# Side-chain preferences of a nanobody against an MmcQ/YjbR family protein

The target is an MmcQ/YjbR family DNA-binding protein from Bradyrhizobium. Its site spans helices, strands and loops, mixing basic side chains with aromatic and aliphatic ones.

Target sequence: MSQARFRKIALSLPDAVEGAHRGHADFRVGTRIFATLGYPDADWGMVKLTPEQQAMVVEAEPEIFRPVPGGWGKGGSTNVRLAKADPATLRSALTMARDNITARPAKKAPVKNARAKKSS

Starting nanobody (VHH): EVQLVESGGGLVQPGRSLTLSCAASGFIYNIDAIGWYRQAPGKQRELVAAIIYDGTDYADSVKGRFTISRDNAKNSIYLQMNSLRPEDTALYYCARIQFMGSPDAADVWGQGTQVTVSS

Modelled complex:
Amino acid sequence: MSQARFRKIALSLPDAVEGAHRGHADFRVGTRIFATLGYPDADWGMVKLTPEQQAMVVEAEPEIFRPVPGGWGKGGSTNVRLAKADPATLRSALTMARDNITARPAKKAPVKNARAKKSS
Amino acid sequence: EVQLVESGGGLVQPGRSLTLSCAASGFIYNIDAIGWYRQAPGKQRELVAAIIYDGTDYADSVKGRFTISRDNAKNSIYLQMNSLRPEDTALYYCARIQFMGSPDAADVWGQGTQVTVSS
């Protein structure tokens, strides 16, 4: 089933483990959640993306990705329509989400891997 | 390592105001939310106020009296508590909230700051 595919891919990522909150499955590295299943209902998963990553995936695949309503969605949390998401798309989104909770901030501006950028 | 440090608690008379501060050290991802919780004696910990990116949420018992705000430059959040009442007496915690404002999803807690409202 579509939930099983999402779960398998999430758990294939380095150090990922399954937990739960409010009766919904979640996926964590340590204590930090990067994805969930069953919100808002069984047809959906959720991945914790940055707002920039969210804008990119929603533009590229609007039938698969939608922002979570409200402030969580404004912060980048993104619903994934499980019936529409192919494995490559799921792996890409889940990998971004997992990396977001393990990445260390380098600067105040949005994270970029570029030659040194000074403030001001 | 992310740490949250609360300050600003104390003993105050009813009707007075206090401002609580929560300073974050380490790094905080933009995809998380931060909020204030409180635990009164003999009660469960409850959410008081939260900032979730560009939105705010308040417990009904504090609406109109408490205001949460964020200063991104200082990596800090604040709780302005006006018109304090004896029932606001509690240990107040700052927390990073990972999803949907649920206490079960918080992964970083401060040590707490005591607010006591008594005449």
């Amino acid at each position: 089933m579509s939930q099983a595919r999402f779960r398998k891919i999430a758990l294939s990522l380095p150090d990922a483990v399954e937990g739960a909150h409010r009766g919904h499955a979640d996926f964590r590295v340590g204590t930090r959640i990067f994805a969930t299943l069953g919100y808002p209902d069984a047809d959906w998963g959720m991945v914790k993306l940055t707002p920039e990553q969210q804008a990119m995936v929603v533009e590229a695949e609007p039938e698969i990705f939608r922002p979570v309503p409200g402030g969580w969605g404004k912060g980048g949390s993104t619903n994934v329509r499980l019936a529409k998401a192919d494995p490559a798309t799921l792996r890409s989104a889940l990998t971004m989400a997992r990396d977001n909770i393990t990445a260390r901030p380098a600067k105040k501006a949005p994270v970029k891997n570029a030659r040194a950028k000074k403030s001001s | 390592e992310v740490q949250l440090v609360e300050s600003g608690g104390g003993l105050v008379q009813p009707g007075r105001s206090l401002t609580l501060s929560c300073a974050a050290s380490g790094f905080i991802y933009n995809i998380d939310a931060i909020g204030w919780y409180r635990q009164a004696p003999g009660k469960q910990r409850e959410l008081v106020a939260a900032i979730i990116y560009d939105g705010t949420d308040y417990a009904d018992s504090v609406k109109g009296r408490f205001t949460i705000s964020r200063d991104n430059a200082k990596n800090s959040i604040y709780l302005q508590m006006n018109s304090l009442r004896p029932e606001d007496t509690a240990l107040y915690y700052c927390a990073r909230i990972q999803f949907m404002g649920s206490p079960d999803a918080a992964d970083v807690w401060g040590q707490g700051t005591q607010v006591t409202v008594s005449s």

Structures and outcomes alike are computed rather than measured, with each effect drawn from a comparison of predicted interfaces. Numbering is sequential along each chain and follows no antibody scheme. Each round mutates the incumbent, the best binder so far, and mutations carry forward only where stated.

## CDR1 and CDR3 around target R32

Round 1 changes Y to K at position 29, where the CDR1 tyrosine rests against target R32. The binder's predicted hold stays about as it was. The lysine finds no steady partner, the pose shifts, and binder D32 loses its salt bridge to target K48. The ring appears dispensable in the starting design.

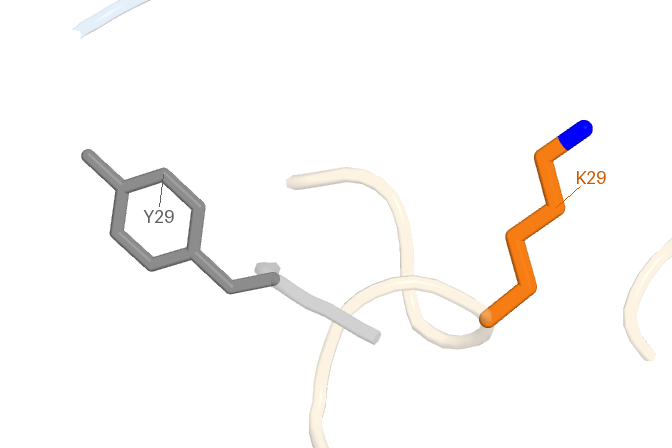
Y to K at position 29, with the old binder laid onto the new pose, the old side chain gray and the new orange; target residues, otherwise blue, are too distant to draw. Dashes in these pictures mark polar contacts in a single prediction; the discussion ignores those that don't recur across predictions.

Round 2 pairs Y to F at position 29 with I to V at position 97, replacing residues that touch target R32 and W72, respectively. Estimated affinity is close to the incumbent's. Binder F29 has no steady contact, while V97 still meets target W72, suggesting that a smaller branched side chain suffices there.

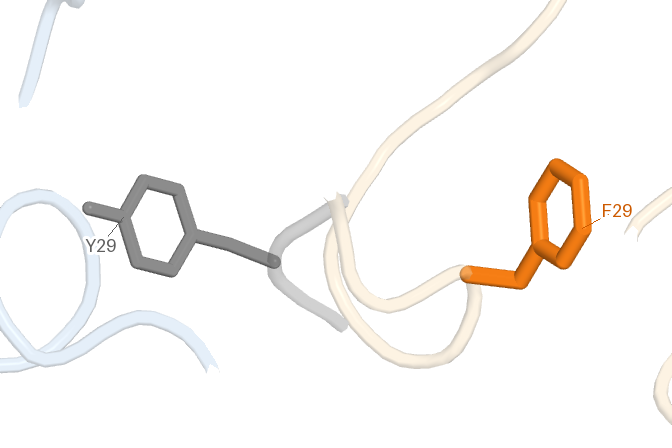
Y to F at position 29, with the old binder laid onto the new pose and no target residue near enough to draw.

Round 3 changes Q to E at position 98 in CDR3. The glutamine hydrogen-bonds to the backbone of target T31 and I33 and, through its own backbone, to target K48. The mutation is predicted to make the binder far less sticky. No reliable pose emerges, but glutamate lacks the amide's hydrogen-bond donor, which the target backbone may need.

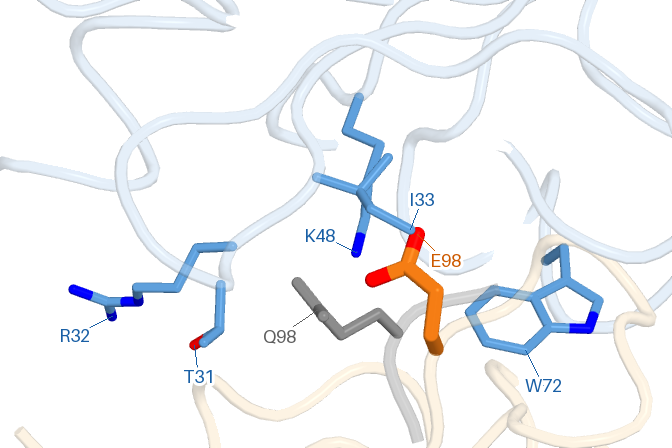
Q to E at position 98, laid onto the earlier pose beside target T31, R32, I33 and K48.

## The three loops along target H21, K48 and G75

Round 4 combines I to L at position 31 with Y to N at position 53. The isoleucine touches target T50, and the CDR2 tyrosine lies against target P51, K74 and G75. The modelled hold tightens, and both mutations carry forward. In a shifted pose, binder L31 reaches target L49 and N100, while N53 hydrogen-bonds to the backbone of target G75. Binder F27, D57 and R96 also gain hydrogen bonds. This network may explain the gain, though neither mutation can be credited alone.

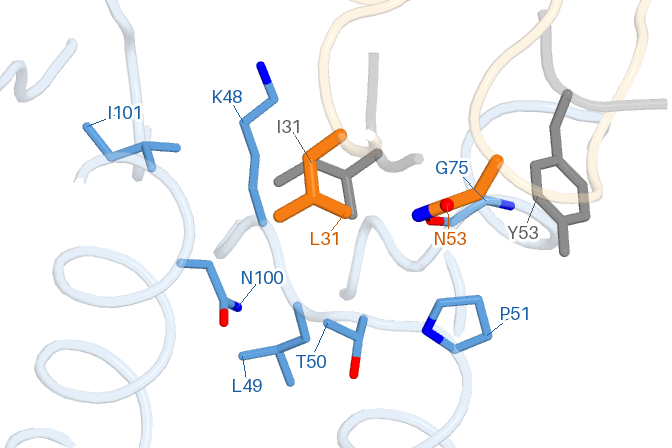
I to L at position 31 and Y to N at position 53, with target L49, T50, P51, G75 and N100.

Round 5 makes F to N at position 99 and S to I at position 102. The phenylalanine sits on target H21 and T36, and the serine grazes target H21 and R22. Affinity is estimated to fall below the incumbent's. Binder N99 meets target I33, and I102 meets target H24, T36 and Y39, contacts that perhaps cannot make up for the lost ring.

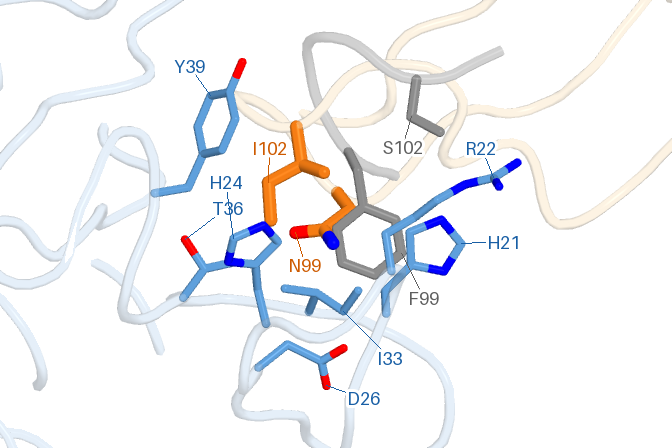
F to N at position 99 and S to I at position 102, with target H21, H24, I33, T36 and Y39.

Round 6 changes D to Q at position 32, where the aspartate forms a salt bridge with target R32. The binder is predicted to become much less sticky. The variant cannot be placed with confidence, so loss of the charge pair is only a possible cause, and one that applies to this incumbent.

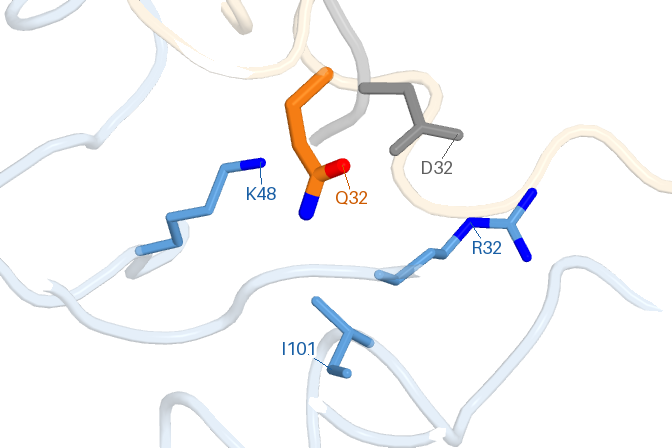
D to Q at position 32, laid onto the earlier pose beside target R32, K48 and I101.

Round 7 joins I to Y at position 52 with F to W at position 99. The isoleucine contacts target W72 and G75, and the phenylalanine target H21 and T36. The computed hold loosens. Binder Y52 hydrogen-bonds to target W72 and W99 spreads to target Y39, M46, V68 and W72, but the pose shifts and binder F27 and D57 lose hydrogen bonds. The added bulk may displace more useful contacts.

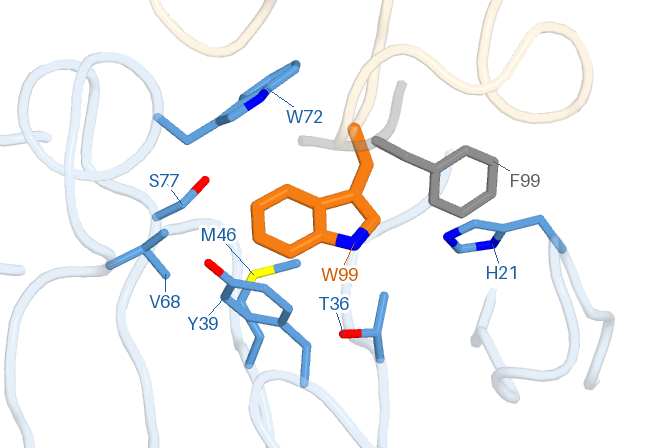
F to W at position 99, with target H21, T36, Y39, M46, V68 and W72.

Round 8 changes A to G at position 33, removing a methyl group beside target W72. Expected affinity is near the incumbent's. Glycine only brushes that ring, and new packing by binder Q98 and F99 may compensate.

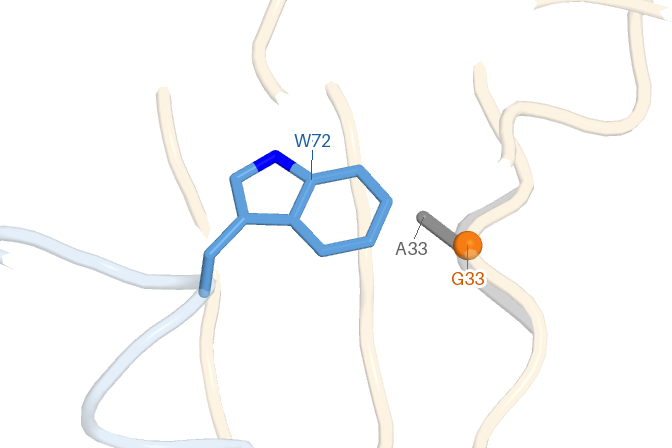
A to G at position 33, with target W72.

Round 9 makes F to L at position 99, which lies on target H21 and T36, and S to W at position 102, which skims target H21 and R22. The modelled binder is less sticky. Binder L99 keeps the ring's partners and adds target I33, while W102 leans on target R22. Leucine may fit less well than a flat ring, although the tryptophan could equally be responsible.

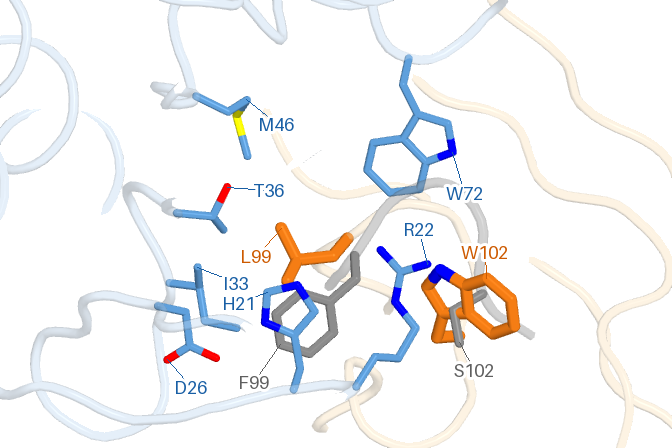
F to L at position 99 and S to W at position 102, with target H21, R22, I33 and T36.

Round 10 combines Y to I at position 29 with F to Y at position 99. Binder Y29 now lies against target R32, I101 and A103 through P105, and F99 against target H21 and T36. The predicted hold is looser. Binder Y99 hydrogen-bonds to target D26 and R28, but I29 has no lasting contact, so lost packing may outweigh the new bonds.

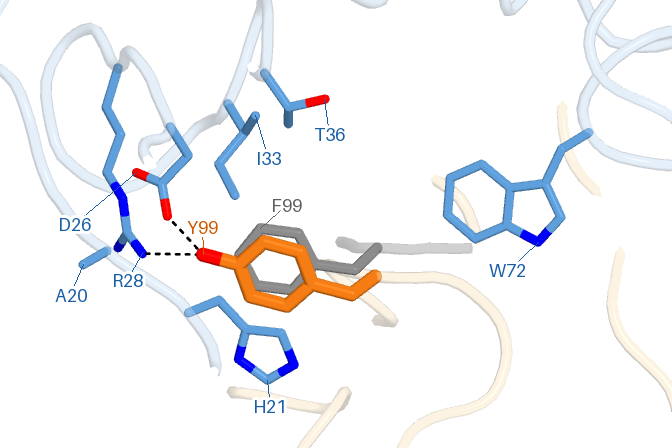
F to Y at position 99, with target H21, D26, R28 and I33.

Round 11 makes D to N at position 57 and Q to F at position 98. Both old residues hydrogen-bond to the target backbone, the aspartate at G71 and the glutamine at T31 and I33. Estimated affinity is lower than the incumbent's. Binder N57 keeps its bond, whereas F98 only packs against target H21, R28 and I33, making the missing glutamine amide the likelier cause.

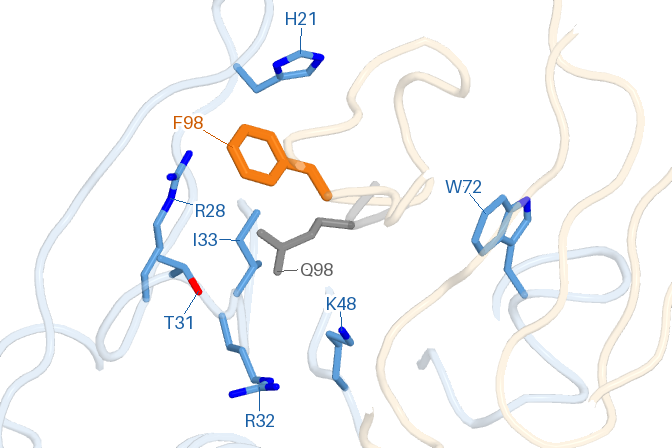
Q to F at position 98, with target H21, R28, T31 and I33.

## CDR1 at target K48 and CDR3 near target R22 and Y39

Round 12 pairs L to V at position 31 with G to W at position 101. The leucine touches target L49 and N100, and the glycine has no steady partner. The binder is predicted to be stickier, and both mutations are kept. Binder V31 adds target K48 and T50 to the leucine's contacts, W101 grazes target R22, and binder D32 regains its salt bridge to target K48. A closer CDR1 fit is plausible, but the two effects are not separated.

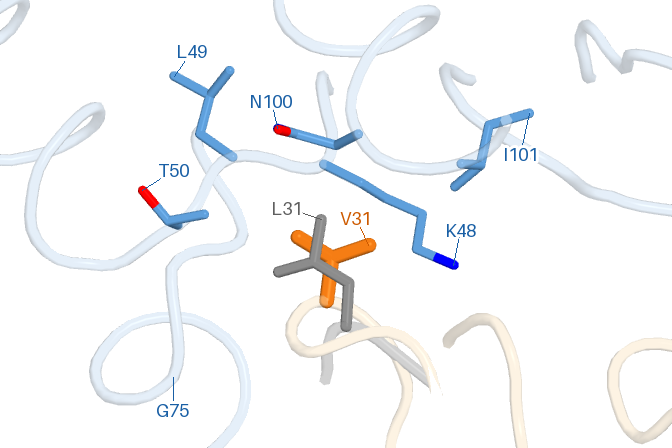
L to V at position 31, with target K48, L49, T50 and N100.

Round 13 changes V to D at position 31, where the valine nestles among target K48, L49, T50 and N100. The modelled hold becomes far looser. Aspartate makes a salt bridge to target R32 and a backbone hydrogen bond to target K48 but gives up that packing, suggesting that this spot prefers a nonpolar side chain.

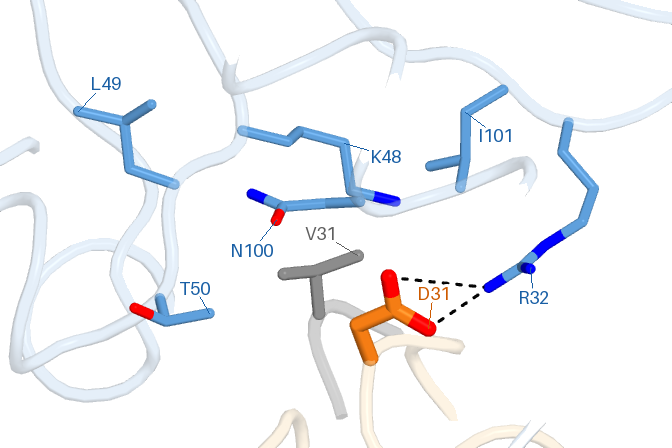
V to D at position 31, with target R32, K48, L49, T50 and N100.

Round 14 makes D to W at position 32 and F to L at position 99. The aspartate pairs with target R32 and K48, and the phenylalanine now touches target M46 and W72. Computed affinity drops below the incumbent's. Binder W32 rests on target R32, L99 moves to target H21 and I33, and binder D57 loses its bonds to the target backbone. Either mutation could be unsettling the fit.

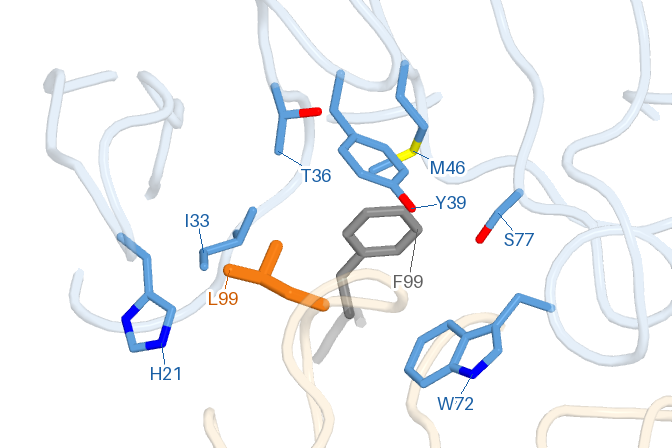
F to L at position 99, with target H21, I33, M46 and W72.

Round 15 combines Q to Y at position 98 with M to I at position 100. The glutamine hydrogen-bonds to target T31, R32, I33 and K48, and the methionine touches target Y39. The pair renders the binder far less sticky in the prediction. There is no trustworthy pose to interpret, though losing the amide would fit the other substitutions at position 98.

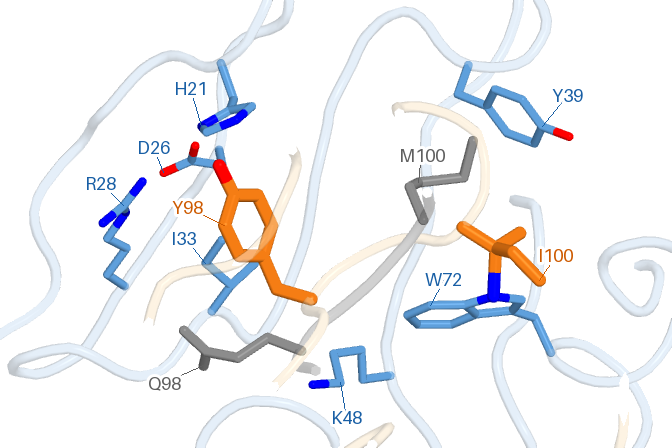
Q to Y at position 98 and M to I at position 100, with target H21, R28, I33, Y39 and K48.

Round 16 changes W to D at position 101, where the tryptophan lightly touches target R22. The predicted hold slackens. Binder D101 hydrogen-bonds to that arginine through its backbone, without a salt bridge, and binder D57 loses its bond to target W72. The local contacts do not readily explain the result.

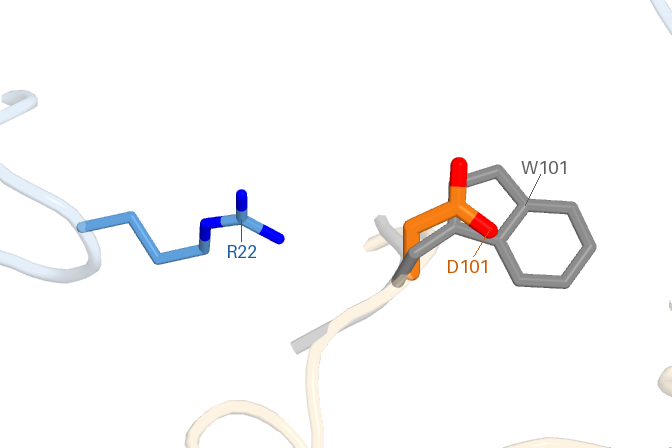
W to D at position 101, with target R22.

Round 17 changes D to Q at position 32, where the aspartate now bridges target R32 and K48. Affinity is estimated to exceed the incumbent's, and the mutation is kept. Binder Q32 scarcely reaches target R32, but binder R96 no longer crowds that like charge, while Y29 gains target R104 and M100 gains target V68. These indirect changes may account for the benefit. The contrast with round 6 shows a dependence on background, which differs only at binder positions 31 and 101.

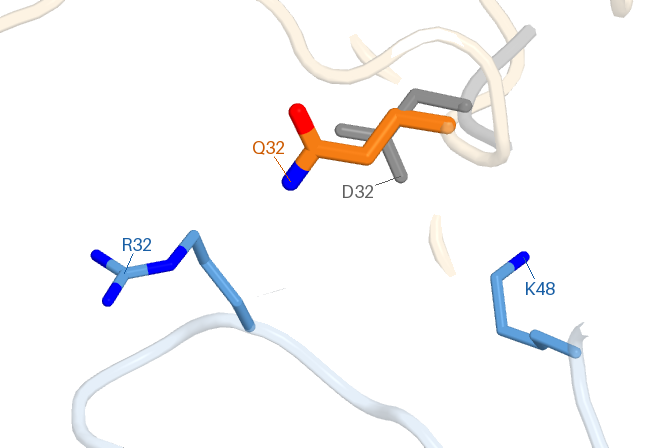
D to Q at position 32, with target R32 and K48.

Round 18 changes M to P at position 100, where the methionine lies against target Y39, M46, V68 and W72. The modelled binder is about as sticky as before, so the incumbent stands. Binder S102 loses a hydrogen bond to target H21, but proline covers the same hydrophobic patch, which probably explains the tolerance.

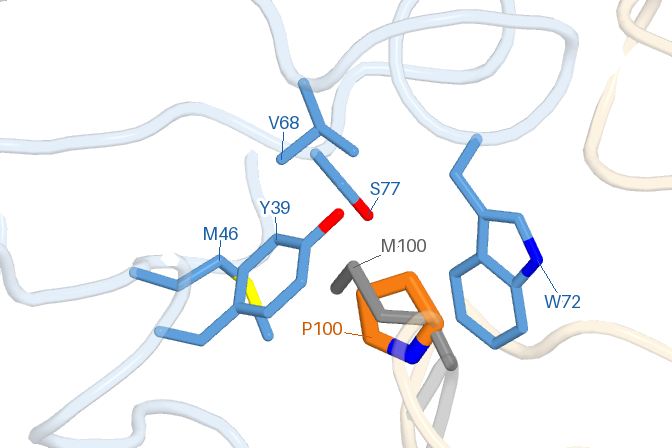
M to P at position 100, with target Y39, M46, V68 and W72.

## The whole interface

The best design comes from round 17 and differs from the start by V31, Q32, N53 and W101. It is predicted to bind far better than the starting nanobody, with moderate confidence in its interface.

Final sequence: EVQLVESGGGLVQPGRSLTLSCAASGFIYNVQAIGWYRQAPGKQRELVAAIINDGTDYADSVKGRFTISRDNAKNSIYLQMNSLRPEDTALYYCARIQFMWSPDAADVWGQGTQVTVSS

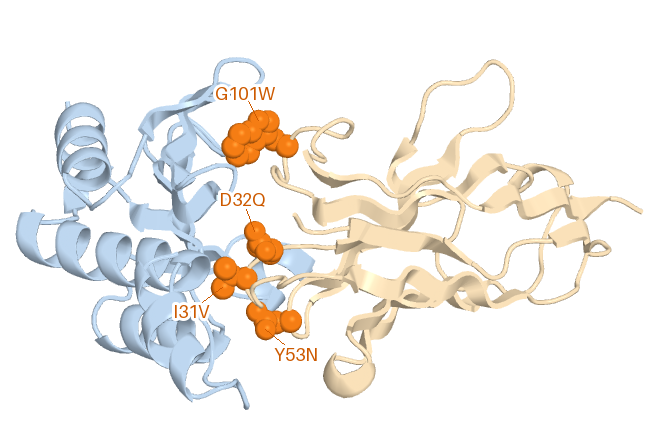
The final complex, with the target pale blue, the binder pale orange and side chains that differ from the start as orange spheres.

The predictions favor a binder that hydrogen-bonds to the target backbone and covers the nonpolar patches nearby. Binder Q98, N53 and D57 supply such bonds, to target T31, G75 and G71, with the strongest evidence for glutamine at 98. For packing, they favor an aliphatic residue such as valine at 31, methionine or proline at 100, and tryptophan over aspartate at 101, where the ring ultimately meets target H24, T36 and Y39. Phenylalanine appears best at 99, although every replacement comes with a second mutation. Binder Y29 seems worth keeping once it lies along target I101 and R104, while positions 33 and 97 tolerate smaller residues beside target W72.

The predictions argue against acids at binder positions 31, 98 and 101, despite the basic residues nearby, and against aromatic rings at 98. They do not reliably reward extra bulk or salt bridges. At position 32 they favor glutamine over aspartate only once V31 and W101 are in place, so a mutation's value needs reassessing when its surroundings change.